The target was a bacterial DUF3768 domain-containing protein: MTKRNTKLIAQQNDLFRQNYGDTNAQKETGIQGQYCITPGISEMPILEQFKITMAVRNFNNFNKDNDPYGEHDMGSFKHNAESIFWKIDCYDLNYEYGSEDPSDLSKTRRVLTVMCAHEY

The starting design was an 88-residue minibinder: MKLLASDVFEMNGVRFAIAILEDDDGRIYFVQRATDLDDPDAPPEVKAVEISPDNAEELLSLMTSSVDVEDFPDADETFEDVVDEYLN

Computed backbone of the complex, before any changes:
Amino acid sequence: MTKRNTKLIAQQNDLFRQNYGDTNAQKETGIQGQYCITPGISEMPILEQFKITMAVRNFNNFNKDNDPYGEHDMGSFKHNAESIFWKIDCYDLNYEYGSEDPSDLSKTRRVLTVMCAHEY
Amino acid sequence: MKLLASDVFEMNGVRFAIAILEDDDGRIYFVQRATDLDDPDAPPEVKAVEISPDNAEELLSLMTSSVDVEDFPDADETFEDVVDEYLN
């Protein structure tokens, strides 16, 4: 059984989230994937969508209550009256199944999704 | 017109280039250029809106650094031309 490298997964998840929309960062780090928003987010004015994106990039409020496995793969925050949720899912290279080892970048693609909490 | 901050990000296959601008009268504008990465023949979509000083202050506090604007404006446009054309 291969040991899961939680610390490395968290670092990779942090870099992927902090580099939201930076094409060069994916090439430099090798942490590749896609950034998605749900209809609840995309229907907001673009200024509000940008504020939410910045809050996701800057998220650092991990603790054992909201991140019990220490992988930094999800979080939530308030934006105005809305509860916003984000998560990172790790897939195989074809986005078909979960990654066998999220820390192995040669086998992994990430999807960061931002949504209203009621859409989760 | 003066560039206060800029950023680039991608979501749902769209690349957004964002600029926060101040004119000589102190008015602040939020400008975006959206490029559909899945359709290279589609022209970028550009929008601009004047924003309040309070919204500008909030955005600038979140955008903790000045960045290069390689993706915005395009080489053939100025920020003044973009605002004049697309302000709603």

The site centered on a helical stretch of the target, where I46, L47, F50 and M54 formed a hydrophobic patch bordered by Q49, K51 and R57. Nearby lay the target's Y20, G21 and T23, and a strand running from Y35 to I37. The binder met this surface with a sheet and a helix. All structures and binding effects described here were computed, and experiments would be needed to confirm them.

Each round tested one substitution in the parent sequence, meaning the best binder up to that point.

## Round 1: E10T

With E10T on the binder, predicted binding was flat against the parent sequence. The glutamate, on the first strand, had hydrogen-bonded to target T23, whereas threonine only grazed target G21 and Y35. That hydrogen bond appeared dispensable, but the swap offered no gain and E10 stayed.

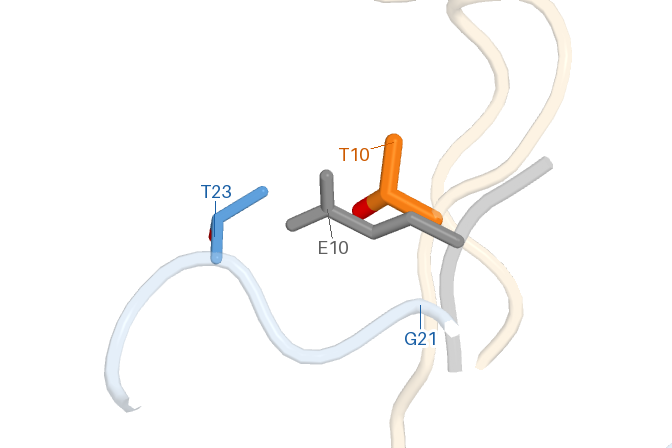
E10T, with the old side chain in gray, the new one in orange, and target G21 and T23 in blue. Each close-up shows one of several predicted models, with close polar atoms joined by dashes; the text follows the consensus of the predictions, so the two can differ.

## Round 2: E58Q

For E58Q, modelled binding remained about the same. E58, on the binder's first helix, had rested against target K51 and formed a salt bridge with it. Neutral glutamine kept no lasting contact, suggesting that the charge pair was worth little, as is common where water competes for both partners. The substitution was not kept.

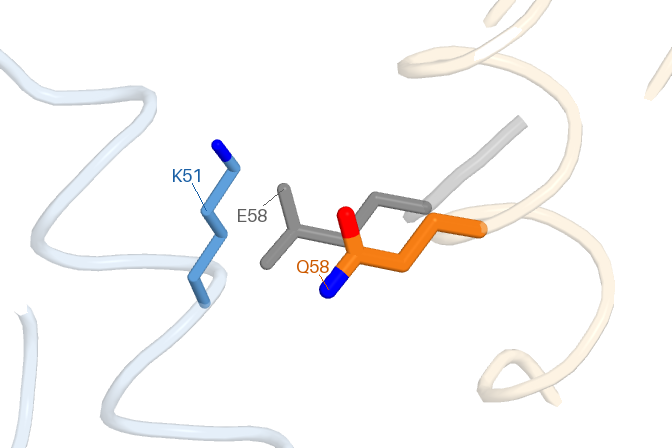
E58Q beside target K51.

## Round 3: Q32R

With Q32R in place, the target was predicted to be held far more tightly. Glutamine on the binder's third strand had packed against target I46. Arginine preserved that contact and added a hydrogen bond to target Q49. Its long side chain probably suited the border of the patch, laying carbon atoms against the isoleucine while its tip reached a polar partner. This design became the parent sequence.

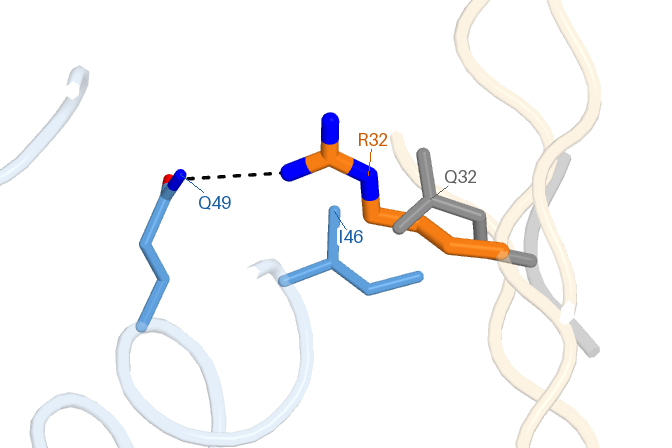
Q32R with target I46 and Q49.

## Round 4: A48E

When introduced into the binder, A48E had essentially no effect on computed binding. Alanine and glutamate alike only brushed target I46 from the fourth strand, so the new charge seemed to have little to interact with. A48 was retained.

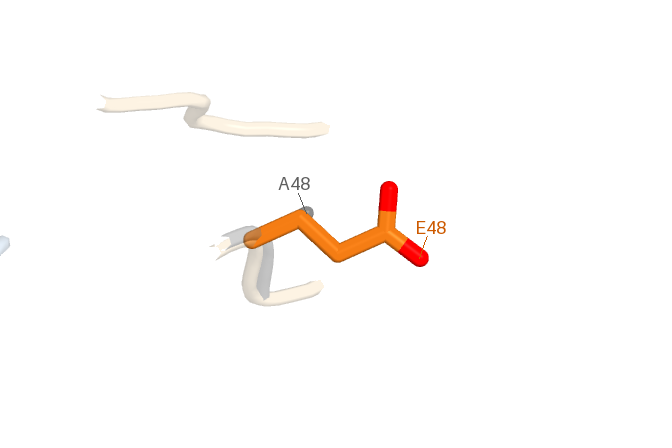
A48E, with no target residue near enough to be drawn.

## Round 5: K47R

K47R sent predicted binding sharply down. Lysine on the binder's fourth strand had leaned on target I46, but arginine found no stable contact. Two hydrogen bonds also disappeared: one between the backbones of binder E10 and target G21, present in the parent sequence, and one from binder R32 to target Q49. Since the charge was unchanged, arginine's bulkier tip may have disturbed the fit. Lysine stayed.

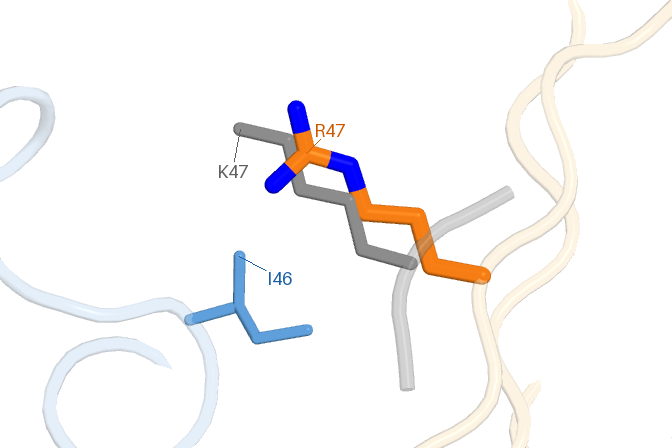
K47R next to target I46.

## Round 6: E10K

For E10K, expected binding stayed level with the parent sequence. Lysine maintained the backbone hydrogen bond to target G21 and packed against both G21 and T23. A backbone bond needs no particular side-chain charge, which may be why the reversal was tolerated. It was not carried forward.

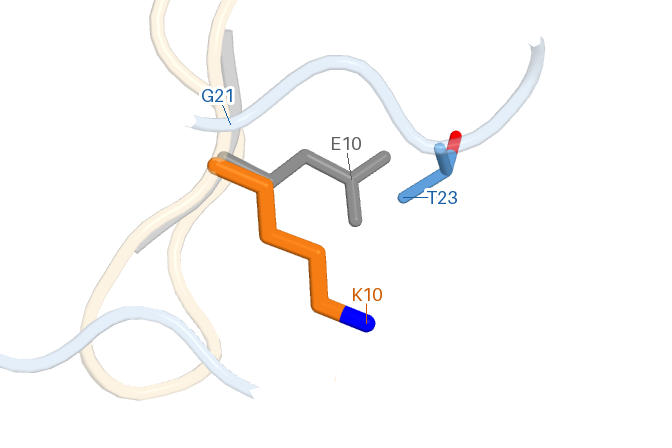
E10K with target G21 and T23.

## Round 7: L59E

A binder carrying L59E was predicted to hold the target far more weakly. Leucine on the first helix had nestled against target L47, F50 and K51. With glutamate, the binder could no longer be placed reliably on the target. The likely cause was the cost of burying a charge among hydrophobic side chains, even with a lysine nearby. The substitution was dropped.

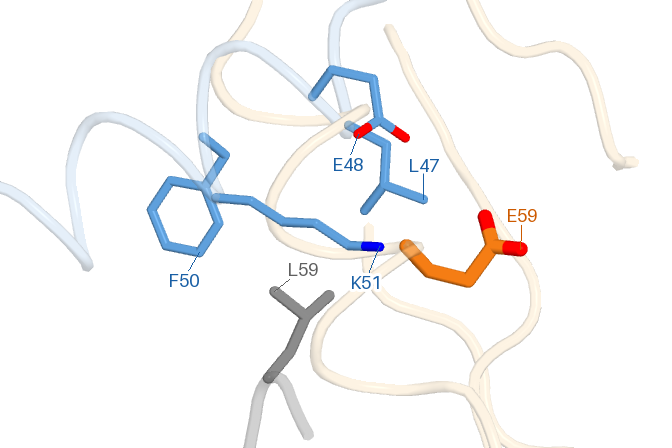
L59E, with the variant laid onto the earlier design's pose beside target L47, E48, F50 and K51.

## Round 8: E10D

Introducing E10D made little difference to modelled binding. The shorter aspartate kept the backbone hydrogen bond to target G21 and lay against target T23, so glutamate's full reach seemed unnecessary. The parent sequence was unchanged.

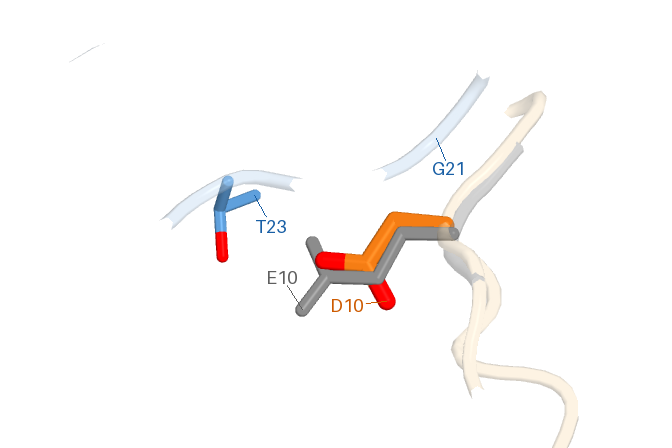
E10D alongside target G21 and T23.

## Round 9: L59M

With L59M, predicted binding went down. Methionine still touched target L47 and K51 but lost leucine's contact with F50. Binder D7 and M63 also came away from target F50, and binder R32 lost its hydrogen bond to target Q49.

New contacts, from binder F9 to target M54 and from binder M11 and F16 to target F50, did not compensate. Leucine's branched shape appeared to matter along with its hydrophobicity, and L59 stayed.

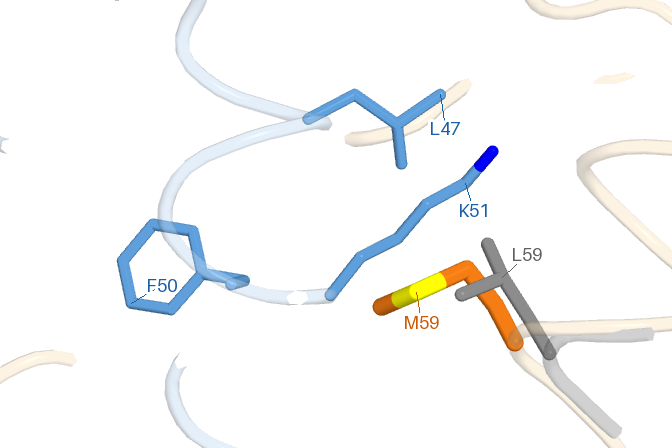
L59M among target L47, F50 and K51.

## Round 10: E10A

For E10A, computed binding deteriorated. Alanine only skimmed target Y20, G21 and Y35, and the backbone hydrogen bond to G21 was gone, although binder L62 gained a backbone hydrogen bond to target N58. Alanine favors strands less than many larger residues and may have loosened this one. The contacts alone did not settle it, since threonine had made similarly faint contact without penalty in the starting design. E10 was kept.

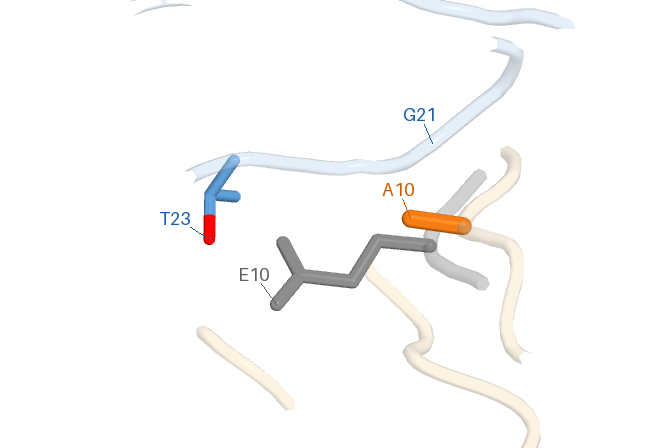
E10A near target G21 and T23.

## Round 11: I18K

With I18K in place, the expected hold on the target was far weaker. Isoleucine on the binder's second strand had sat against target F50, and the lysine variant had no dependable binding pose. As at binder position 59, a charge facing that aromatic ring was probably too costly to bury. The substitution was discarded.

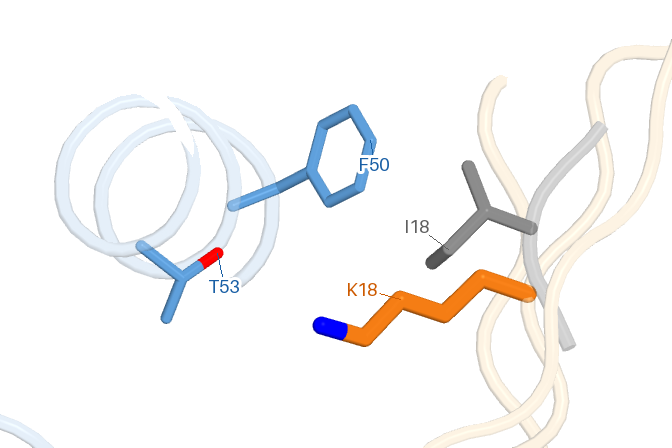
I18K with target F50 and T53.

## Round 12: F9Y

When introduced into the binder, F9Y improved predicted binding. Tyrosine on the first strand packed against target G21 and F50, just as phenylalanine had. Next door, binder E10 regained its hydrogen bond to target T23, and binder M11 picked up contact with target T53. The added hydroxyl had no evident hydrogen-bond partner, so the benefit may have come from a subtle resettling of the strand. Y9 joined R32 in the parent sequence.

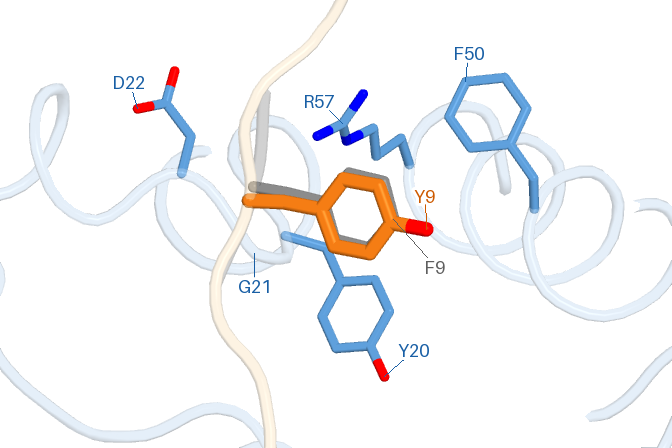
F9Y among target Y20, G21, D22, F50 and R57.

## Round 13: M11Q

M11Q moved modelled binding up from the parent sequence. Methionine, at the end of the first strand, had contacted target Y20, Y35, I37 and T53. Glutamine gave up T53, kept the others and added a hydrogen bond to Y20. Binder Y9 also settled against target Y20, while the bond from binder E10 to target T23 was lost.

Glutamine is close to methionine in length, and its amide probably suited a surface lined with tyrosines, which offer both rings and hydroxyls. The substitution was carried forward.

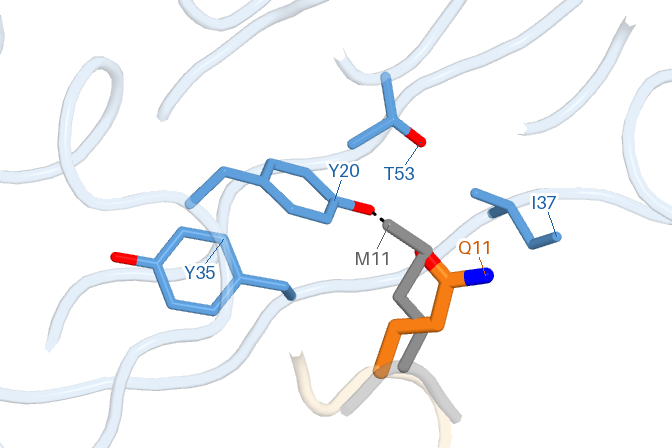
M11Q with target Y20, Y35, I37 and T53.

## Round 14: D68P

For D68P, predicted binding was essentially unchanged. Neither residue made sustained contact with the target from this binder loop, so removing a charge and restricting the backbone apparently mattered little. D68 remained.

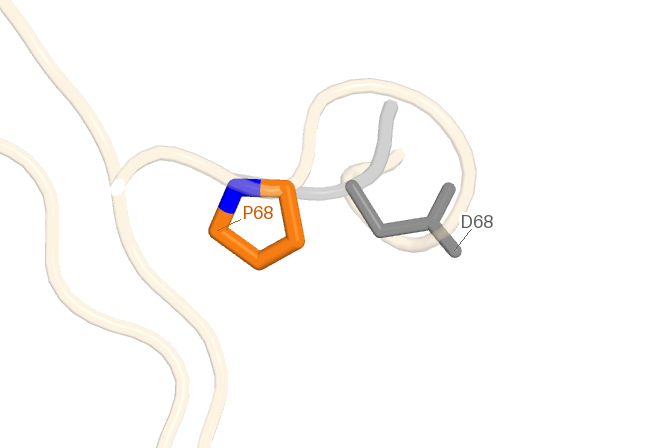
D68P, with the old binder laid onto the new pose and no target residue close enough to show.

## Round 15: E10D

With E10D, now tested alongside Y9 and Q11, the target was expected to be held about equally tightly. Aspartate preserved the backbone hydrogen bond to target G21 but lacked glutamate's packing against target T23. That contact again seemed optional, and the parent sequence stood.

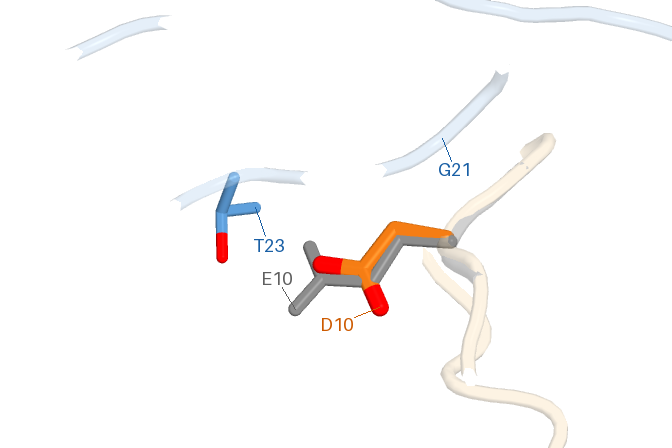
E10D beside target G21 and T23.

## Round 16: E10H

Introducing E10H had no appreciable effect on computed binding. Histidine reproduced both the backbone bond to target G21 and the packing against target T23, and its ring brought no new contact. It was not adopted.

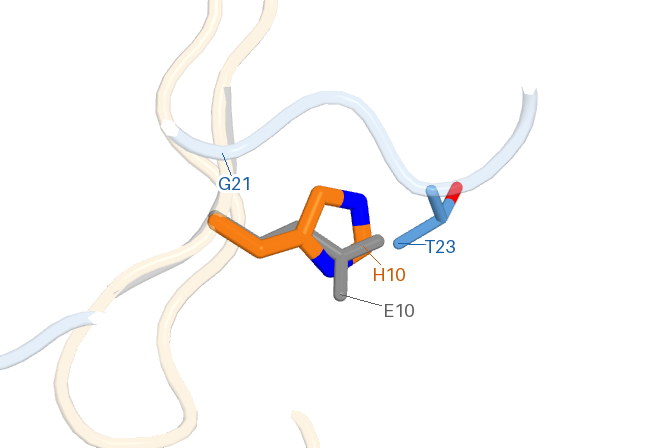
E10H with target G21 and T23.

## Round 17: I51G

With I51G, predicted binding fell steeply. Isoleucine had reached from a binder loop to target L47. Glycine lost that contact, and the binder took up a different pose. Both the missing hydrophobic side chain and a more flexible loop could have contributed. I51 was retained.

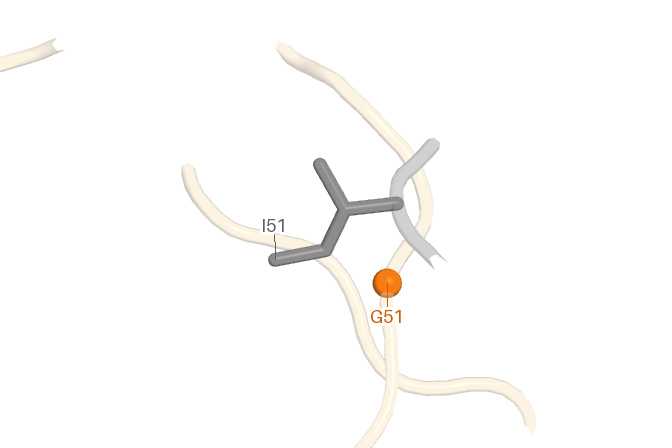
I51G, with the old binder laid onto the new pose and no target residue within drawing range.

## The final design

The best design combined Q32R, F9Y and M11Q. Its interface was modelled with confidence, and it was predicted to bind far better than the starting design.

Its sequence was: MKLLASDVYEQNGVRFAIAILEDDDGRIYFVRRATDLDDPDAPPEVKAVEISPDNAEELLSLMTSSVDVEDFPDADETFEDVVDEYLN

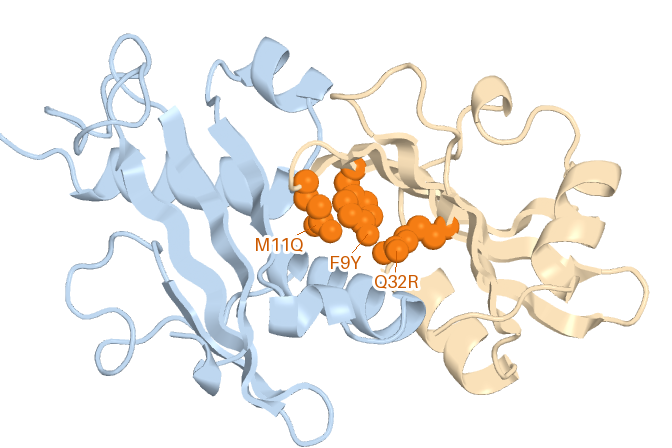
The whole final complex, with the target in pale blue, the binder in pale orange, and side chains that differ from the start as orange spheres.

## What this target wanted

The predictions favored hydrophobic cover for target I46, L47, F50 and M54, supplied by binder I18, F30, I51, L59, L62 and M63. Of these, only I18, I51 and L59 were tested, and each did best with its original branched side chain.

Around that patch, the favored binder residues combined packing with a polar tip: R32 reaching target Q49, Q11 bonding to target Y20, Y9 lying against target F50, and K47 resting on target I46. Binder N12 bonded to the target's strand and D7 paired with target R57, though neither was varied. Binder position 10 accepted polar side chains of either charge or none, and the E58 salt bridge appeared expendable.

The changes to avoid in the binder, by these predictions, were a charge at position 18 or 59, glycine at 51 and alanine at 10. Even the conservative L59M and K47R were disfavored, suggesting that side chains meeting the hydrophobic patch needed a matching shape as well as suitable chemistry.